# Nanobody substitutions against a TACK group transcriptional regulator-like protein

How does a binder grip a patch of hydrophobic side chains interspersed with charges and exposed backbone? Covering the oily parts pays, but any polar group that loses its water needs a new partner. That was the problem posed by a site of helices and loops on a transcriptional regulator-like protein from the TACK group.

Target sequence: MLIQPCEVIVKTLIPSVRAAVSRELIEKHGLRQVDVANFLGVTQAAISQYMRGARGGIMDLSSDEEVMEVVRRIAEGIVKGDLDKYEISLLTCEICYRVRRKGLYRSSGVKMKGKYKEAIDLVCREYDEMRERSGILERLK

Starting nanobody: QLQLVESGGGLVQAGGSMRLSCAASRNIGPDVMGWHRQAPGKQRELVAKIFIHVPYYADSVKGRFTISRDNTKNTVYLQMNSLKVEDTAVYYCAAKSYDESRTYWGQGTQVTVSS

Backbone model:
């Protein structure tokens, strides 16, 4: 049976990043929940759940400062317009890298079966090997 | 394809006021709209921009300029008060949508502040 490594990423990491960025946009940058919902293409109910921490199955990224550095840069870049969408996507991959290297899936209670972990490691290896060469780490400044 | 049409530039005395407008050609408004300026012999610099309804200003214009937008008209405005001779420049409208990978620019409008 085919292993779908993106299932874990889509179900856990992407919502976790979306929640953390939403919180930064609302609390630090003054956006309204309705505006963030429209911008991200999600419901206002989803934004409300993110703000309350009520959505099960997502990680609290605020527990790790190196992850939050990237989250803050994404939110700032969105507001300032100095990142394009591909740079935002690559910075999301950098969050994924830092989450994986710091074991935050495990410490956050997200279960990752061994088949999925192996598949994620193989699929994501290209980013892991090129991340310093891509120039994207310079955009964290 | 997005087209930006600036209006409102011209000659004004120092201490005066002027309002610039920029209309986008599409029904779907850009996420970020704003203004840059380029004085003779200088590089283009940010003046102000607005993401949705959240404004951002260069330090040199804070308190003197106000950016606003009307999303029903896809139009951004720059109210320039207490103008100084050093505000003399060509002012360019800029717009960005995160659904697209590029920034769009207007043709520019001259603002000249005389002493």
């Amino acid at each position: 049976m085919l292993i779908q490594p993106c299932e874990v990423i889509v179900k856990t990491l992407i919502p976790s990043v979306r929640a953390a960025v939403s919180r930064e946009l609302i609390e630090k940058h003054g956006l309204r929940q309705v505006d963030v919902a429209n911008f991200l293409g999600v419901t206002q109910a989803a934004i409300s759940q993110y703000m309350r921490g009520a959505r099960g199955g997502i990680m609290d990224l605020s527990s790790d400062e190196e992850v939050m550095e990237v989250v803050r840069r994404i939110a700032e870049g969105i507001v300032k317009g100095d990142l394009d969408k591909y740079e935002i996507s690559l910075l999301t991959c950098e969050i994924c890298y830092r989450v994986r290297r710091k074991g935050l899936y495990r410490s956050s209670g997200v279960k990752m079966k061994g088949k999925y972990k192996e598949a994620i490691d193989l699929v994501c290896r290209e980013y892991d090997e090129m991340r310093e060469r891509s120039g994207i780490l310079e955009r964290l400044k | 394809q997005l087209q930006l049409v600036e209006s409102g530039g011209g000659l004004v005395q120092a201490g005066g006021s002027m309002r610039l407008s920029c209309a986008a050609s599409r029904n779907i408004g850009p996420d970020v709209m704003g203004w840059h300026r380029q004085a003779p012999g200088k590089q283009r610099e940010l003046v102000a921009k607005i993401f949705i309804h959240v404004p951002y200003y260069a330090d040199s214009v804070k308190g003197r300029f106000t950016i606003s937008r009307d999303n029903t008209k896809n139009t951004v405005y720059l109210q320039m008060n207490s103008l100084k001779v050093e505000d003399t420049a060509v002012y360019y409208c800029a717009a960005k949508s995160y659904d697209e990978s590029r920034t769009y620019w207007g043709q520019g409008t001259q603002v000249t502040v005389s002493s």

Nothing was tested at the bench; all structures and effects on binding were a model's predictions. Residues are numbered sequentially along each chain, not by an antibody scheme. Each variant was built on and compared with the best design so far, called the reference.

1. F51Y+K96D changed two of the nanobody's binding loops. Phe51 in CDR2 lay against the target's Leu31, Phe39, Ile78 and Val79, while Lys96 in CDR3 hydrogen-bonded to the target backbone at Gly81 and Leu83. Predicted binding trailed that of the reference. No reliable pose emerged, but either burying a hydroxyl or losing a hydrogen-bond donor could have been costly.

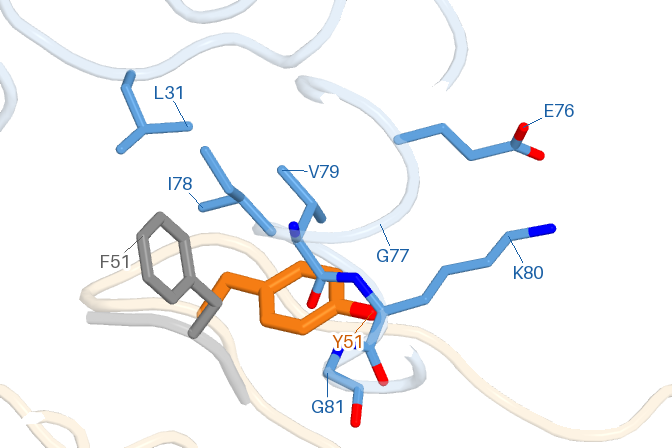
F51Y overlaid on the earlier pose near Leu31, Ile78 and Val79, with the old side chain gray, the new one orange and target residues blue. Here and below, any dashes link polar atoms that lie close in one sampled model; only those that persist from model to model count as bonds in the text.

2. H53R+Y98E replaced His53, which grazed the target's Arg32 and Asp35, and Tyr98, which contacted its Phe39, Ile78 and Ile88 and hydrogen-bonded to its backbone at Gly77 and Ile78. The pair seemed to diminish predicted affinity. The complex was uncertain, though glutamate would plausibly suit those hydrophobic neighbors poorly, and arginine might repel Arg32.

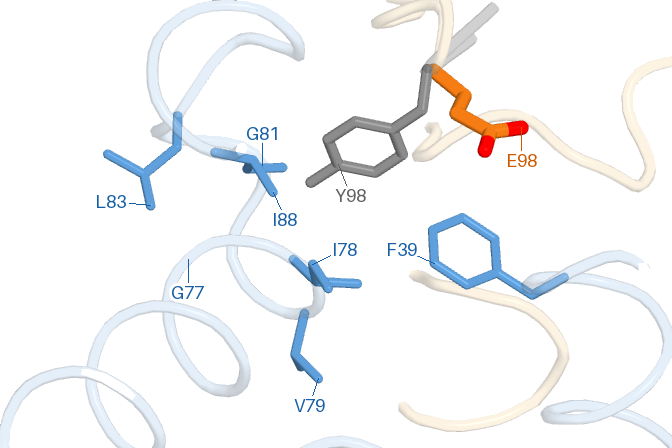
Y98E overlaid on the earlier pose, with target Phe39, Gly77, Ile78 and Ile88.

3. K49I+H53Y altered the same lightly engaged histidine along with CDR2's Lys49, which rested on the target's Lys80 and hydrogen-bonded to its backbone. These substitutions strongly favored modelled binding, and the variant became the reference. Ile49 still touched Lys80, while Tyr53 lay against target Leu31, Arg32 and Asp35, hydrogen-bonding to Asp35 and the Arg32 backbone. The binder's Ile52 lost contact with Asp35. Removing a positive charge beside Lys80, extending the contacts at position 53, or both may have helped.

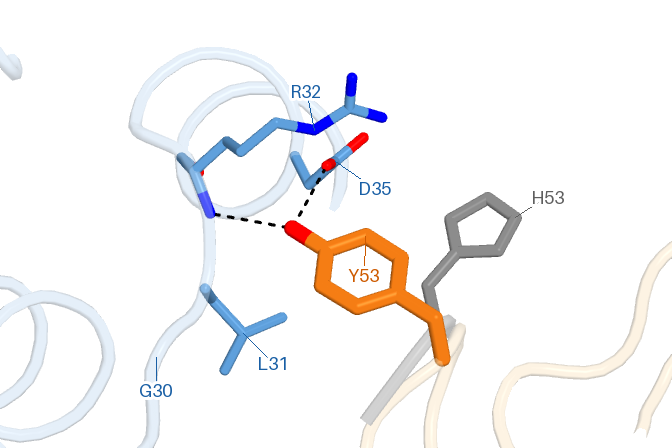
H53Y beside target Leu31, Arg32 and Asp35.

4. D31W+Y56W put tryptophans in place of CDR1's Asp31, which touched target Phe39, and CDR2's Tyr56, which leaned on target Lys80. In the model, the combination appeared highly unfavorable to binding. Crowding by either large ring was possible, but there was no dependable structure to show it.

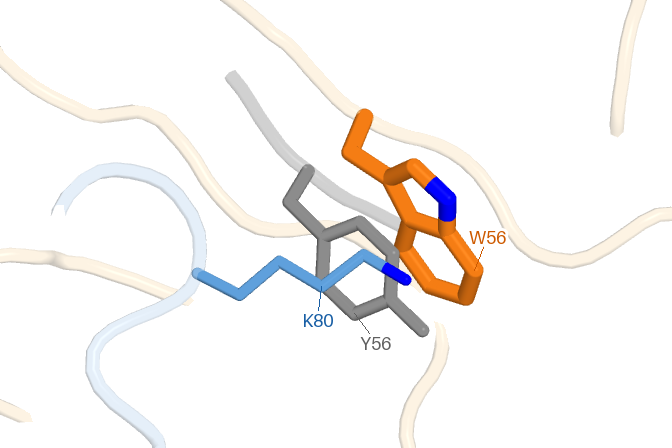
Y56W next to target Lys80.

5. Y53H+Y56E exchanged the binder's Tyr53, hydrogen-bonded to target Arg32 and Asp35, and its Tyr56, resting on target Lys80. Computed binding fell far behind that of the reference. With no settled pose, this variant alone could not show which tyrosine was missed.

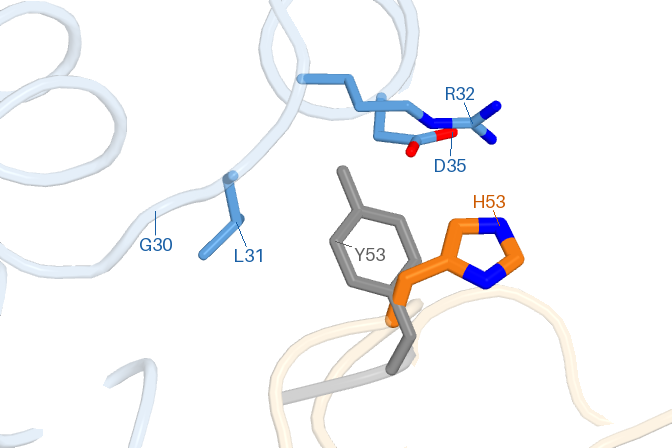
Y53H with target Leu31, Arg32 and Asp35.

6. K96S shortened the CDR3 lysine that reached the target backbone at Gly81 and Leu83. It seemed to diminish predicted affinity sharply. The binder could not be placed reliably, but this single substitution pointed to the lysine itself. Its long chain probably delivered a charged amine to backbone carbonyls beyond serine's reach.

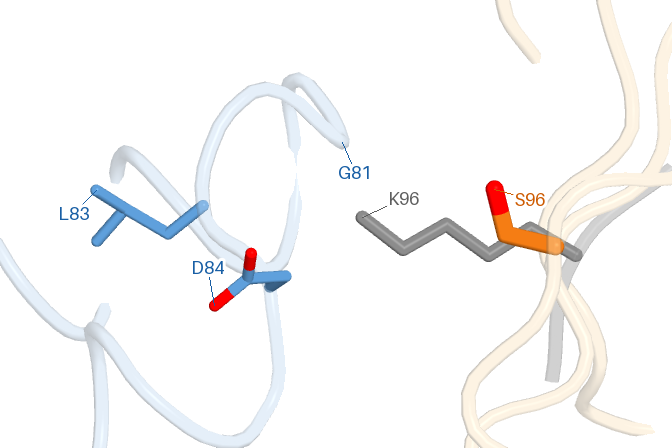
K96S overlaid on the earlier pose, with target Gly81, Leu83 and Asp84.

7. Y53Q+K96Y removed the binder's ring beside target Leu31, Arg32 and Asp35, and put a ring in place of the lysine bonded to Gly81 and Leu83. Together they strongly disfavored modelled binding. No convincing complex formed. The result fitted a need for Lys96, although Gln53 may have contributed.

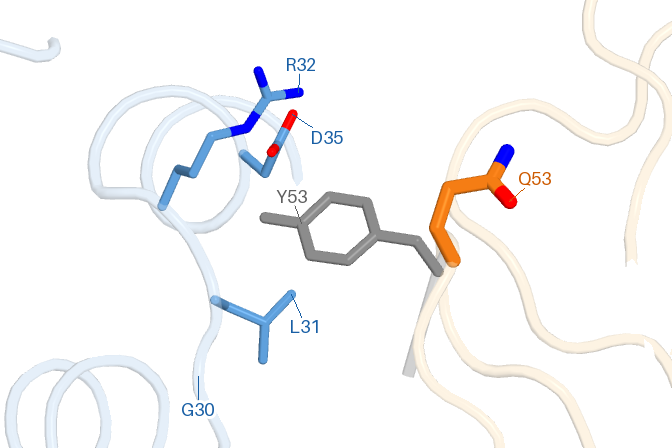
Y53Q overlaid on the earlier pose, with target Leu31, Arg32 and Asp35.

8. Y56E, on its own, swapped the ring lying on target Lys80 for a carboxylate. Placed in the reference, it was predicted to be very unfavorable to binding, enough to account for variant 5. The pose was unresolved. An acid near a lysine might suggest a salt bridge, but this position apparently preferred a ring against the lysine's hydrocarbon stem.

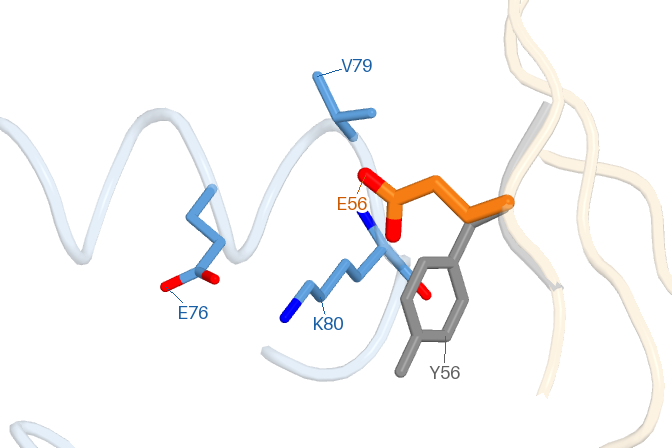
Y56E overlaid on the earlier pose, with target Glu76, Val79 and Lys80.

9. I52Y enlarged a CDR2 residue that, in the reference, touched target Leu31. Predicted binding surpassed that of the reference, and the substitution was carried forward. Tyr52 lay against the target's Asp35, Asn38 and Phe39 and hydrogen-bonded to Asn38, suggesting that a ring with a polar tip suited this mixed helical surface. Elsewhere, binder Val32 met target Gly81, Val54 met Gly30, and Tyr56 gained a hydrogen bond to His29. The binder's Tyr53 gave up its hydrogen bonds and its contact with Leu31.

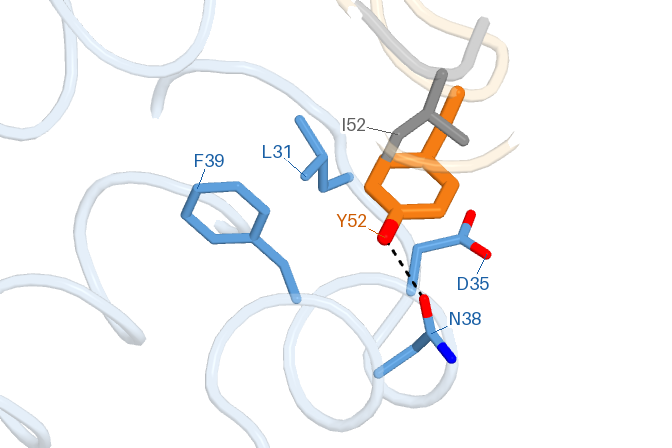
I52Y among target Leu31, Asp35, Asn38 and Phe39.

10. D99A+S101K changed CDR3's Asp99, whose backbone hydrogen-bonded to target Lys85, and Ser101, which touched target Tyr86. The pair seemed to reduce computed affinity greatly. No trustworthy pose was available, but both substitutions made the loop more positive near Lys85, and the longer side chain might also have crowded Tyr86.

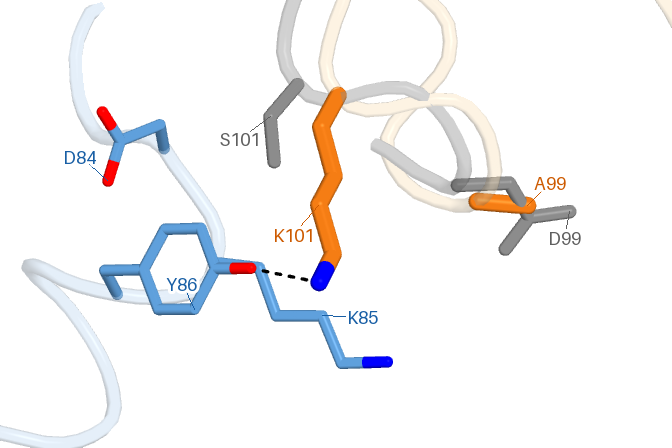
D99A+S101K beside target Asp84, Lys85 and Tyr86.

11. Y53H+Y56H turned two CDR2 tyrosines into histidines. By now Tyr53 touched only target Arg32, while Tyr56 contacted Val79 and Lys80 and hydrogen-bonded to His29. The substitutions favored modelled binding, and both entered the reference. His53 stayed on Arg32, His56 kept only Lys80, and binder Val54 left Gly30. These reduced contacts did not explain the gain, but they showed that neither tyrosine was indispensable in this setting.

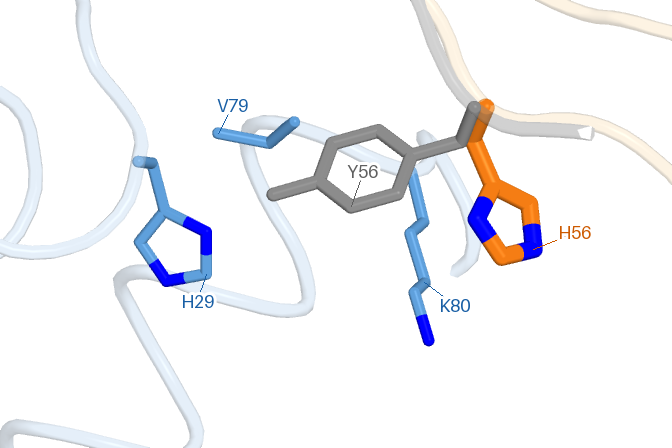
Y56H with target His29, Val79 and Lys80.

12. Y52K+D99E replaced Tyr52, which lay on target Asp35 and Phe39 and hydrogen-bonded to Asn38 and the Phe39 backbone, and lengthened Asp99, the backbone partner of target Lys85. The combination appeared highly unfavorable to predicted binding. Lys52 retained Asp35 and Asn38 but lost Phe39, while Glu99 preserved the backbone bond. Losing the ring against Phe39 was a plausible cause, though a cost from Glu99 could not be excluded.

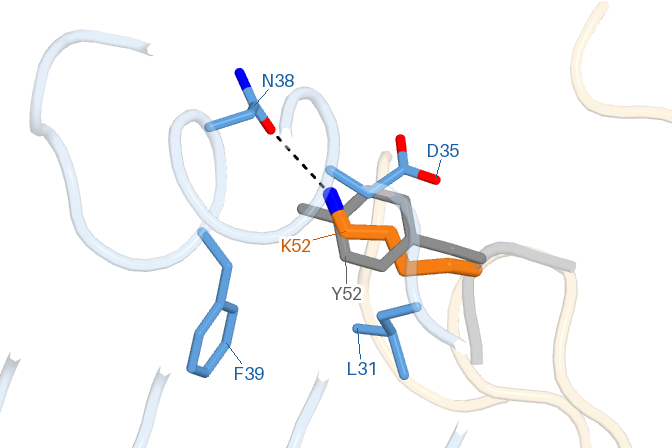
Y52K near target Asp35, Asn38 and Phe39.

13. H53N+K96L changed His53, resting on target Arg32, and Lys96, which now touched target Asp84 as well as bonding to Gly81 and Leu83. Expected binding lagged far behind that of the reference. The geometry was uncertain, but leucine's side chain cannot donate hydrogen bonds, and the result matched the earlier losses of Lys96.

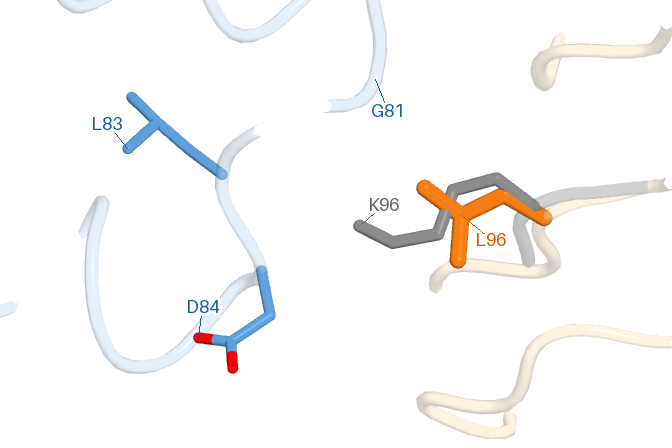
K96L overlaid on the earlier pose, with target Gly81, Leu83 and Asp84.

14. Y52I restored the starting residue where tyrosine engaged the target's Asp35, Asn38 and Phe39. It seemed to lower predicted affinity. Ile52 touched Leu31 and Asp35 without hydrogen-bonding, while binder Val32 lost target Gly81 and Ser101 lost Lys85. This mirrored variant 9 and supported the idea that reaching Asn38 and Phe39 was worthwhile.

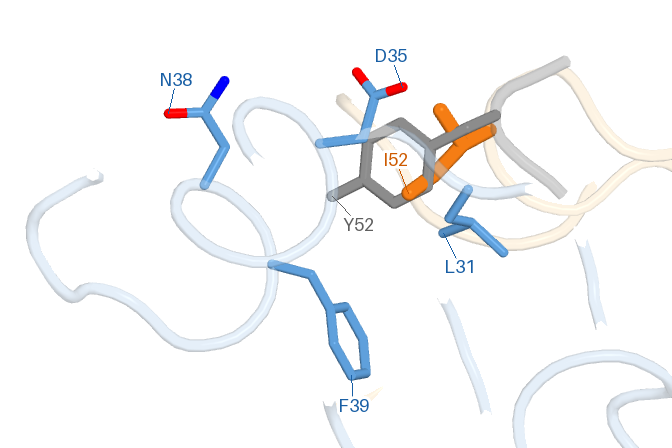
Y52I among target Leu31, Asp35, Asn38 and Phe39.

15. F51M+V54K altered Phe51, nestled among the target's Leu31, Phe39, Ile78 and Val79, and Val54, which touched its His29 and Leu31. These CDR2 substitutions strongly disfavored computed binding. Met51 lost Leu31 and Lys54 lost His29. Over in CDR3, Lys96 lost its hydrogen bonds to the target backbone and Ser101 left Lys85, suggesting that a poorer fit in one loop had unsettled the other.

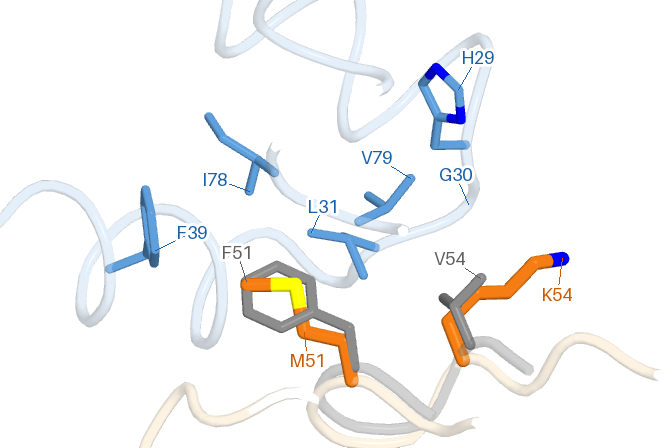
F51M+V54K with target His29, Leu31, Phe39, Ile78 and Val79.

The best design overall was variant 11, predicted to bind far better than the start. It carried K49I+I52Y+Y56H, with position 53 back at its original histidine.

Final sequence: QLQLVESGGGLVQAGGSMRLSCAASRNIGPDVMGWHRQAPGKQRELVAIIFYHVPHYADSVKGRFTISRDNTKNTVYLQMNSLKVEDTAVYYCAAKSYDESRTYWGQGTQVTVSS

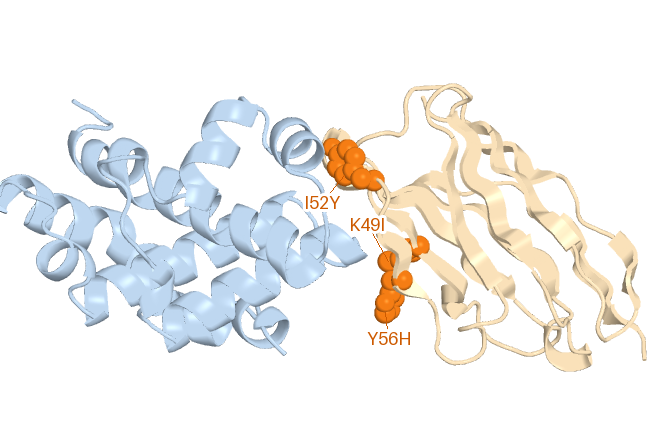
The final complex, with the target pale blue, the binder pale orange and side chains that differ from the start as orange spheres.

For this target, the predictions favored aromatic rings on the hydrophobic patch and hydrogen-bond donors facing the exposed backbone. The binder's Phe51 and Tyr98 covered the area around target Phe39 and Ile78, although neither was changed alone. The evidence was more direct for Lys96, whose long, charged side chain reached the target's Gly81 and Leu83, and for Tyr52, which combined ring contact on Phe39 with a hydrogen bond to Asn38.

Around that core, the model favored uncharged packing against target Lys80, supplied by Ile49 and a modest ring, histidine or tyrosine, at position 56. Position 53 accommodated either of those rings too. The clearest things to avoid were losing Lys96, placing glutamate at 56 and giving up Tyr52. Paired substitutions also cautioned, less conclusively, against replacing the rings at 51 and 98, putting tryptophan at 31 and 56, and adding positive charge at 54 or near target Lys85.